# Side-chain swaps in a minibinder for a WXG100 protein

Our target is a WXG100 family type VII secretion target from Eubacteriales.

Target sequence: MLKTVNIDCIRLREKAADAEMLCGQIKNIRERTERCVIGLCGEWQGAAEKAYSGKILYVGKQFKKVEEVIDRISRIMSELSDEYEELDDTIGSVIKSI

Starting binder sequence: GEEEEVEELAEALEEFIGSLEELLEEFERLEDKGSPEIFAAFKAEIENFMDNAREALREGDPEEILERIERAAREFSRAIRVIEEYLERQ

Predicted structure:
């Protein structure tokens, strides 16, 4: 049981790190997508086409919502790993005191 | 808990997909005005990302959802490099 909890903590910490990396990837593609949209619109419609500025800002806002939720998932996984480590330490201390 | 955050991720992704659909509708109005090959490529990659994100949402396991979205983001990242290189040469 205690070894299984410890293995689960390691797996959770690894998944939290994977989620943090994903958050960074989403930020990267958001910024690049925004630049691609602006560049293509400027090439085809001129720099003064305001309708597409509003659309790209709205798309960027929705990207940020996805980033925020993924970041919270990563944080939750890290907190669960920490809680399991504390439980494992507590159980070990109780066993030792018997 | 984690289940609540997965539901929020699904909602956020669906709102994001909807905003991309609106962007693609505007792209259709521009398709005849620029380089059709690059425009079509960018549109197709956005559609592919949307399809992959929708498919990921059908999974019930949070880890699998995140893994599928990561793959979709990686594929999209590679694909838009072609559009970025085109824009750099202009």
């Amino acid at each position: 049981m205690l070894k299984t909890v410890n293995i689960d903590c390691i797996r959770l910490r690894e998944k939290a790190a994977d989620a943090e990396m994903l958050c960074g990837q989403i930020k990267n593609i958001r910024e690049r997508t925004e630049r691609c949209v602006i560049g293509l619109c400027g090439e085809w419609q001129g720099a003064a086409e305001k309708a597409y500025s509003g659309k790209i800002l709205y798309v960027g806002k929705q990207f940020k919502k996805v980033e925020e939720v993924i970041d919270r998932i990563s944080r939750i996984m890290s907190e669960l790993s920490d809680e399991y480590e504390e439980l494992d330490d507590t159980i070990g201390s109780v066993i030792k005191s018997i | 808990g984690e289940e609540e955050e997965v539901e929020e991720l699904a909602e956020a992704l669906e709102e994001f997909i909807g905003s991309l659909e609106e962007l693609l509708e505007e792209f259709e109005r521009l398709e005849d005005k620029g380089s059709p090959e690059i425009f079509a490529a960018f549109k197709a990659e956005i559609e592919n990302f949307m399809d992959n994100a929708r498919e990921a949402l059908r999974e019930g396991d949070p880890e699998e959802i995140l893994e599928r979205i990561e793959r979709a983001a990686r594929e999209f990242s590679r694909a838009i490099r072609v559009i970025e290189e085109y824009l750099e040469r202009q």

Every structure here is computed, so each effect on binding is a prediction rather than a measurement.

## Trial 1

Binder Glu70 touches target Leu22 and hydrogen-bonds to Gln25, binder Ile80 meets target Arg32, and binder Glu67 has no steady partner. Is predicted binding gained or reduced with E67A+E70N+I80M?

Reduced, so the starting design remains our baseline. The variant cannot be placed reliably on the target, leaving no contacts to explain why.

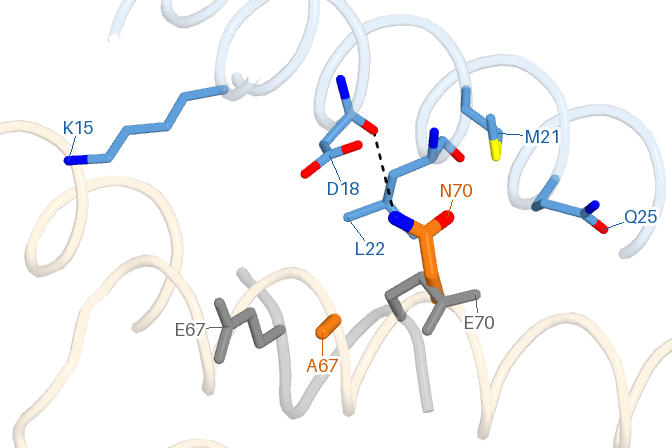
E70N and E67A near target Leu22 and Gln25, with old side chains gray, new ones orange and target residues blue. Dashes in these pictures mark polar contacts in a single prediction; only those that persist from model to model count as bonds in the text.

## Trial 2

Binder Lys33 grazes target Trp44, and binder Phe76 rests against target Ile29. So, K33Y+F76K: good idea or bad idea for binding?

Bad idea; predicted binding drops sharply. No dependable pose emerges, but putting a charge beside a hydrophobic isoleucine is a plausible cost.

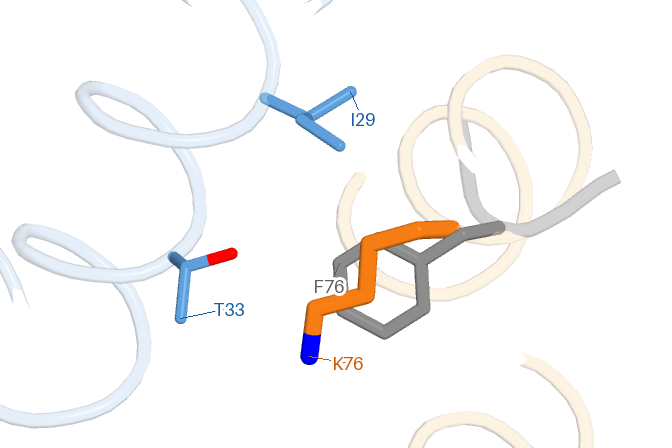
F76K beside target Ile29 and Thr33, with the variant laid onto the earlier pose.

## Trial 3

Binder Glu5 forms a salt bridge with target Arg72, binder Leu9 contacts target Val69 and Ile70, and binder Ile69 meets target Leu22. Would you class E5M+L9E+I69V as affinity-enhancing, affinity-reducing or neutral?

Affinity-reducing, by prediction, and the pose is uncertain. Losing the salt bridge or forcing glutamate against a nonpolar patch could each contribute.

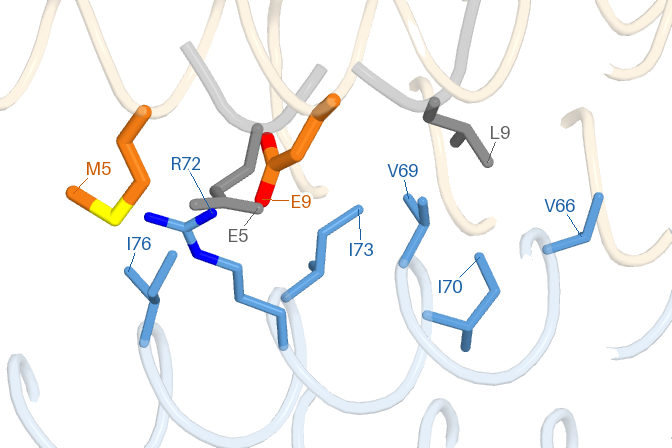
L9E and E5M near target Val69, Ile70 and Arg72.

## Trial 4

On the binder's first helix, Phe16 lies against target Gln62 and Phe63, while Phe27 only brushes target Val37. How does F16L+F27T compare with the baseline in predicted affinity?

It far outperforms it and becomes the new baseline. Binder Leu16 keeps both partners and adds target Val66, while binder Thr27 touches and hydrogen-bonds to target Tyr52. Shedding two bulky rings may let the helix settle better, though neither swap can claim the credit alone.

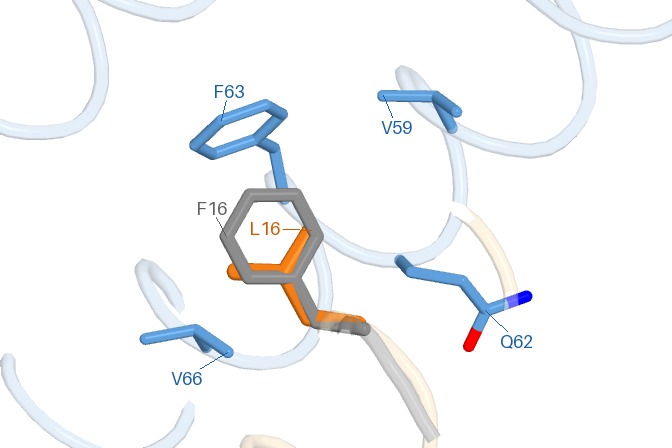
F16L among target Val59, Gln62, Phe63 and Val66.

## Trial 5

Binder Leu9 touches target Val69, Ile70 and Ile73; binder Leu23 touches target Tyr52, Lys55 and Val59; binder Leu66 meets target Leu22. True or false: L9Y+L23M+L66V is predicted to bind less tightly than the baseline?

True, much less tightly. In the binder, Tyr9 keeps its partners, Met23 trades target Val59 for Ile56, and Val66 scarcely reaches target Leu22. Binder Leu13 and Leu16 also lose target Val66, suggesting that the new shapes disturb the first helix's fit.

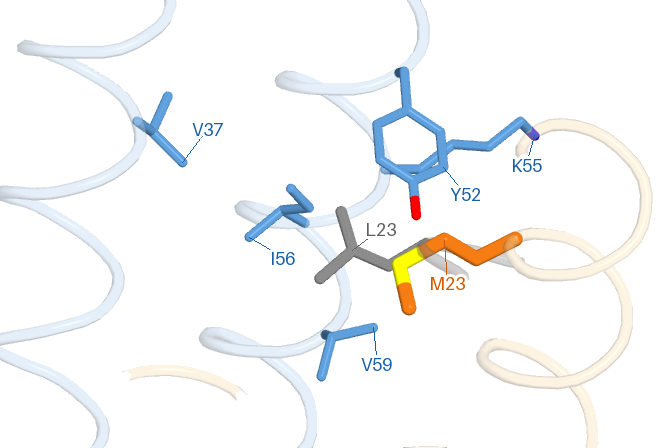
L23M near target Tyr52, Lys55, Ile56 and Val59.

## Trial 6

Binder Glu5 pairs with target Arg72, binder Thr27 hydrogen-bonds to target Tyr52, and binder Tyr86 has no lasting contact. Is E5L+T27F+Y86R expected to keep, gain or lose binding?

Likely to lose it. Binder Leu5 still touches target Ile73 and Ile76, and binder Phe27 still touches target Tyr52, but the salt bridge and hydrogen bond vanish. Binder Arg86 finds no partner. The lost polar links may account for the decline.

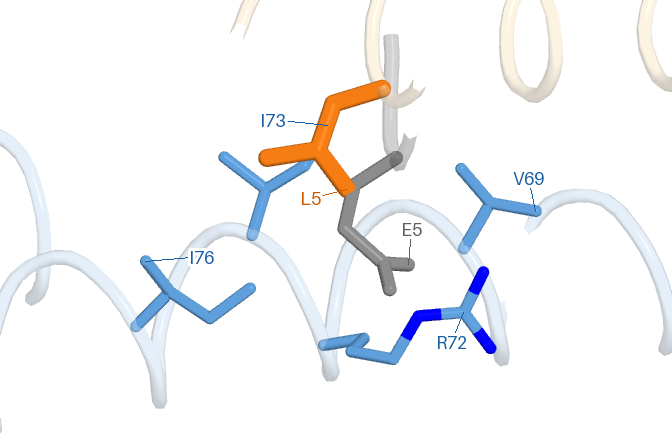
E5L beside target Arg72, Ile73 and Ile76.

## Trial 7

Binder Leu16 reaches target Gln62, Phe63 and Val66, and binder Ile83 sits against target Cys36. Is binding gained or reduced with L16V+I83V?

Greatly reduced, the prediction says. Binder Val83 keeps its partner, but binder Val16 no longer reaches target Val66. Valine is probably too short there, and it is also less comfortable in a helix than leucine.

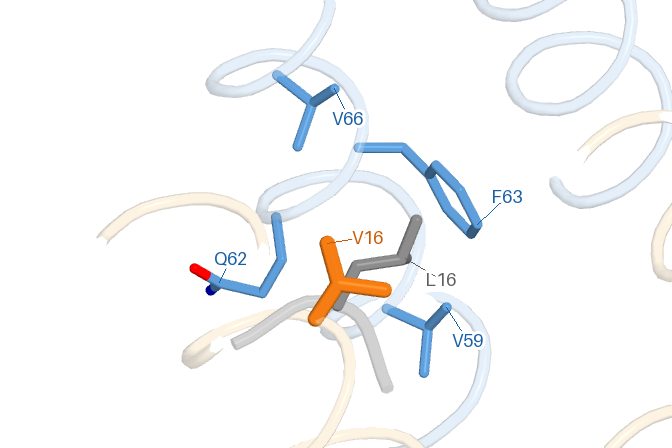
L16V near target Gln62, Phe63 and Val66.

## Trial 8

Binder Leu30 touches target Ala48 and Tyr52, binder Phe42 spans target Thr33, Cys36, Val37 and Leu40, and binder Ile69 meets target Leu22. What about L30A+F42L+I69T: good idea or bad?

Bad idea; modelled binding falls steeply. Binder Leu42 loses the ring's whole patch and merely skims target Tyr52. Binder Ala30 shifts to target Trp44, while binder Thr69 keeps its partner. The smaller side chains probably leave hydrophobic space unfilled.

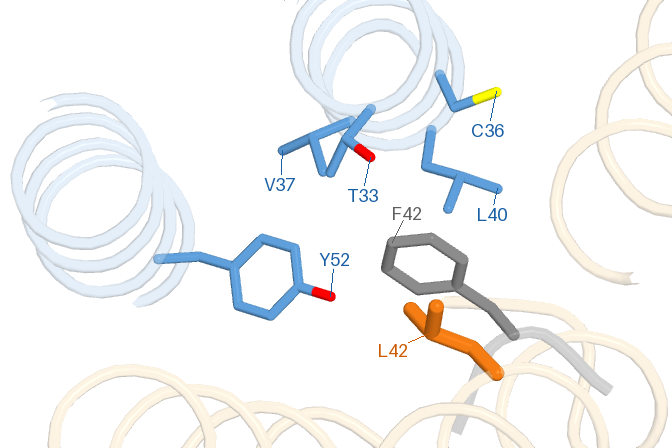
F42L with target Thr33, Cys36, Val37, Leu40 and Tyr52.

## Trial 9

Binder Phe39 leans on target Leu40 and Trp44, and binder Glu84 forms a salt bridge with target Arg32. Is F39Q+E84K affinity-enhancing, affinity-reducing or neutral?

Strongly affinity-reducing, as computed. Without a trustworthy pose we can only infer the cause: lysine would face a like charge, and glutamine would cover a nonpolar patch poorly.

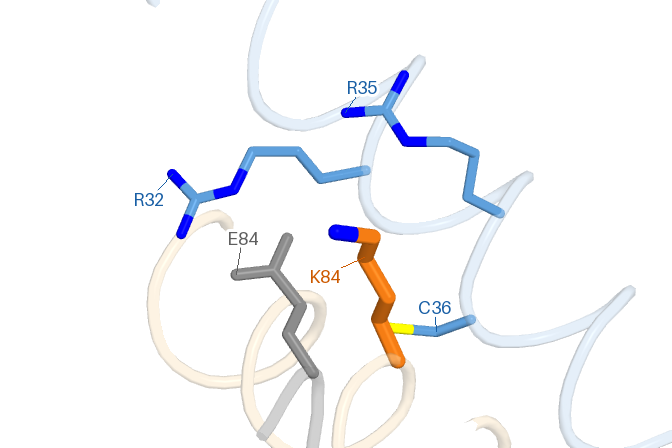
E84K near target Arg32, Arg35 and Cys36, with the variant laid onto the earlier pose.

## Trial 10

Binder Glu26 lies along target Tyr52 and Lys55, and binder Ile80 contacts target Arg32, Thr33 and Cys36. How does the predicted affinity of E26F+I80D compare with the baseline's?

It falls far short. Binder Asp80 gains a salt bridge to target Arg32 but gives up isoleucine's packing. Binder Phe26 meets target Ala51 and Tyr52, while packing around target Lys55 is lost. A new charge pair apparently cannot repay those losses.

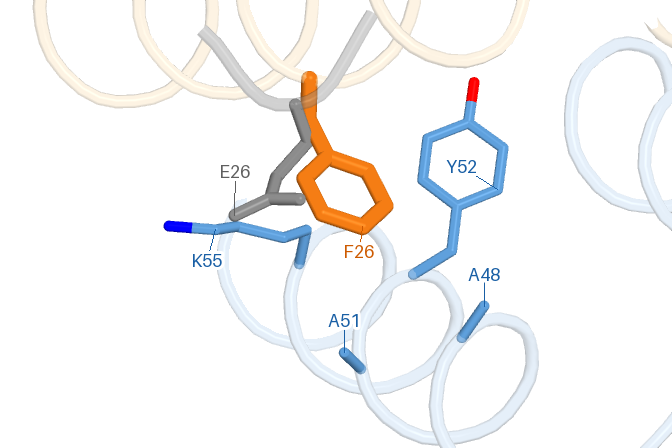
E26F near target Ala51, Tyr52 and Lys55.

## Trial 11

Binder Leu9 nestles among target Val69, Ile70 and Ile73, binder Leu20 meets target Val59, and binder Gln90 grazes target Glu43. True or false: L9M+L20W+Q90Y binds less tightly than the baseline?

True, by a wide predicted margin. Tryptophan may be too bulky for position 20, but no reliable placement emerges to check that idea.

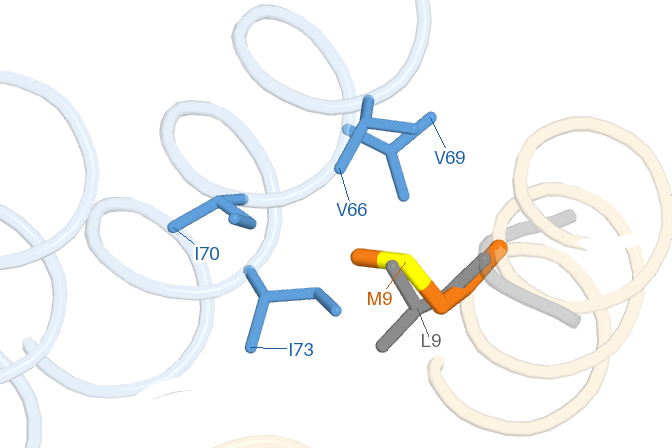
L9M among target Val66, Val69, Ile70 and Ile73.

## Trial 12

Gly34, in a binder loop, just brushes target Trp44. On the binder's third helix, Phe76 touches target Ile29, and Ile80 touches target Arg32, Thr33 and Cys36. Should we expect G34H+F76Y+I80L to keep, gain or lose binding?

Likely to gain, and all three swaps enter the baseline. Binder His34 rests against target Trp44 and hydrogen-bonds to Glu49. Binder Tyr76 adds target Val59 and Phe63, and binder Leu80 lies against target Ile29 and Arg32. This wider reach may outweigh losses elsewhere, including binder Glu15's salt bridge to target Lys65.

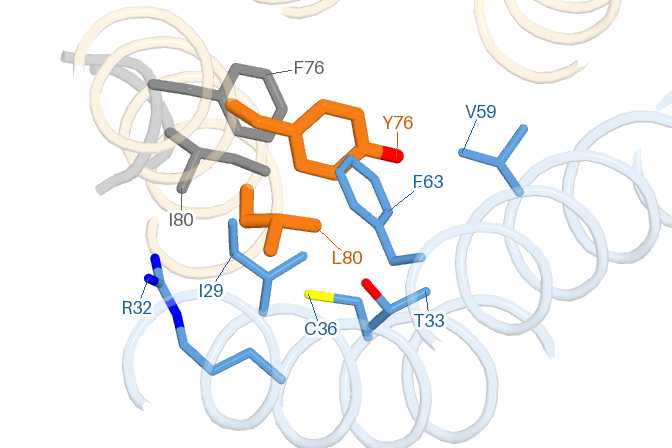
I80L and F76Y near target Ile29, Arg32, Val59 and Phe63, with the old binder laid onto the new pose.

## Trial 13

Binder Tyr76 spans target Ile29, Val59 and Phe63, while binder Leu87 covers target Cys36, Gly39 and Leu40. Is predicted binding gained or reduced with Y76F+L87Q?

Reduced. Binder Phe76 retains only target Ile29, and binder Gln87 exchanges its nonpolar contacts for a hydrogen bond to the backbone of target Cys36. Either loss of packing could be responsible.

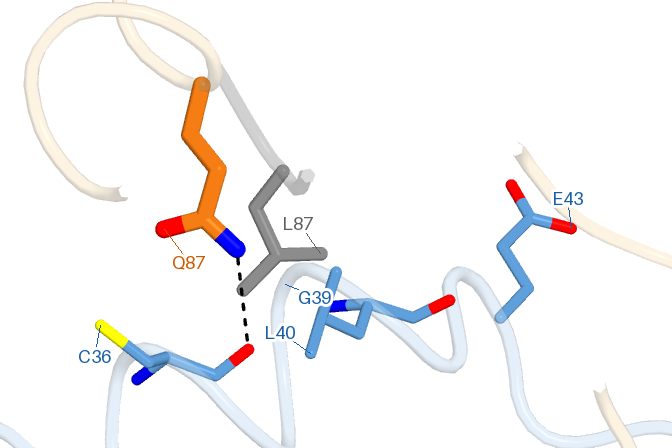
L87Q beside target Cys36, Gly39 and Leu40.

## Trial 14

Binder Glu5 pairs with target Arg72, binder Leu16 now touches target Val59, Gln62 and Phe63, and binder Glu63 meets target Lys15. Now, E5F+L16S+E63W: good idea or bad idea?

Bad idea; expected binding drops a long way. Binder Trp63 adds target Met77, but binder Phe5 loses the salt bridge, and binder Ser16 keeps only target Phe63. Small, polar serine probably underfills this largely hydrophobic site.

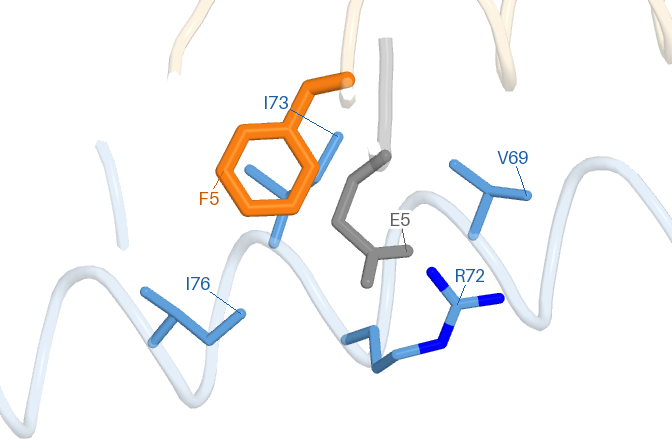
E5F near target Arg72, Ile73 and Ile76.

## Trial 15

Binder Tyr76 reaches from target Ile29 to Val59 and Phe63, whereas binder Arg81 hardly meets target Arg32. Where would you put Y76H+R81K: affinity-enhancing, affinity-reducing or neutral?

Affinity-reducing, in the model. Binder Lys81 remains marginal, and binder His76 touches only target Ile29. Like phenylalanine, histidine seems to lack tyrosine's reach, although the second swap prevents a clean verdict.

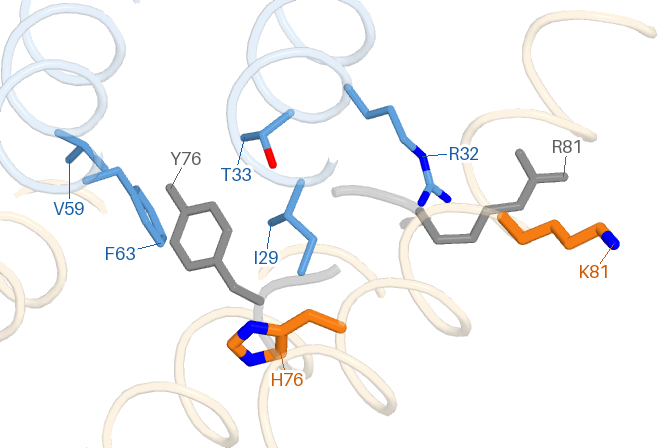
Y76H and R81K with target Ile29, Arg32, Val59 and Phe63.

## Trial 16

Binder Glu22 and Glu84 form salt bridges with target Lys55 and Arg32, respectively, and binder Leu23 touches target Tyr52, Lys55 and Ile56. How does E22Y+L23E+E84Q measure up to the baseline?

Its predicted affinity falls far short. Binder Tyr22 and Gln84 keep their partners but lose the charge pairing, while binder Glu23 brings a charge against target Val59. Those changes probably cost more than a new salt bridge from binder Glu26 to target Lys55 returns.

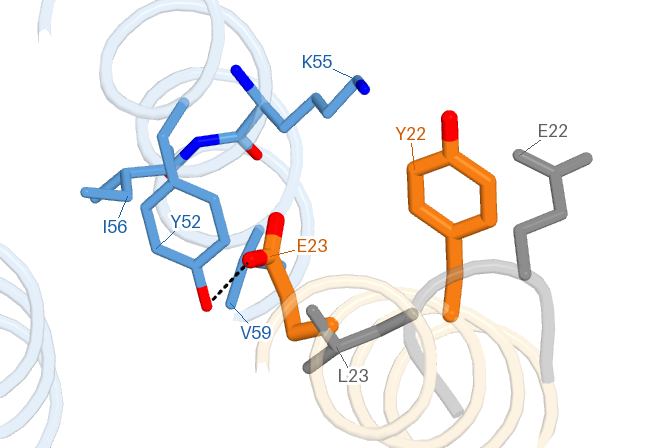
L23E and E22Y near target Tyr52, Lys55, Ile56 and Val59.

## What this target wants from a binder

The best design comes from trial 12 and carries F16L+F27T+G34H+F76Y+I80L. It has a confidently modelled interface and is predicted to bind far better than the start.

Final binder sequence: GEEEEVEELAEALEELIGSLEELLEETERLEDKHSPEIFAAFKAEIENFMDNAREALREGDPEEILERIERAAREYSRALRVIEEYLERQ

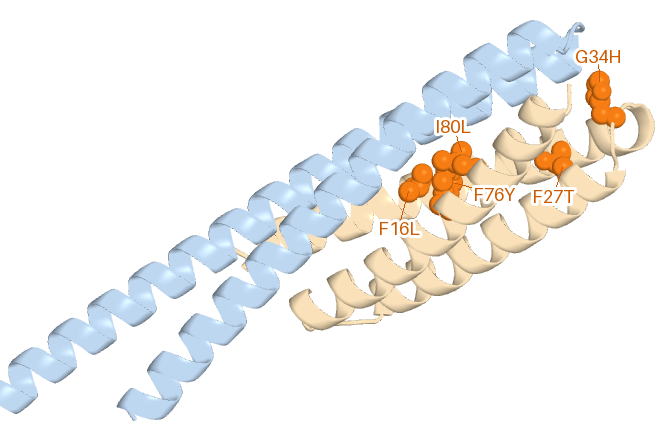
The final complex, with the target pale blue, the binder pale orange and side chains that differ from the start as orange spheres.

Because swaps always come in groups, each preference is an inference. Along the binder's first helix, the predictions favor leucines at 9, 16, 23 and 30, covering the target's largely hydrophobic face from Ala48 to Ile70. They favor histidine at binder position 34, beside target Trp44 and Glu49, and tyrosine at 76, linking target Ile29 to Val59 and Phe63. Aliphatic side chains at binder positions 80, 83 and 87 follow the target from Ile29 to Leu40. Binder Phe39 is also worth keeping, as are Thr27 and Phe42, though these two lack steady contacts in the final model.

Around this core, the predictions favor glutamates at binder positions 5, 22 and 84, facing target Arg72, Lys55 and Arg32. They disfavor removing those charges, putting charges at hydrophobic binder positions 9, 23, 76 or 80, going smaller than leucine at 16, and trading broad packing for a lone polar bond.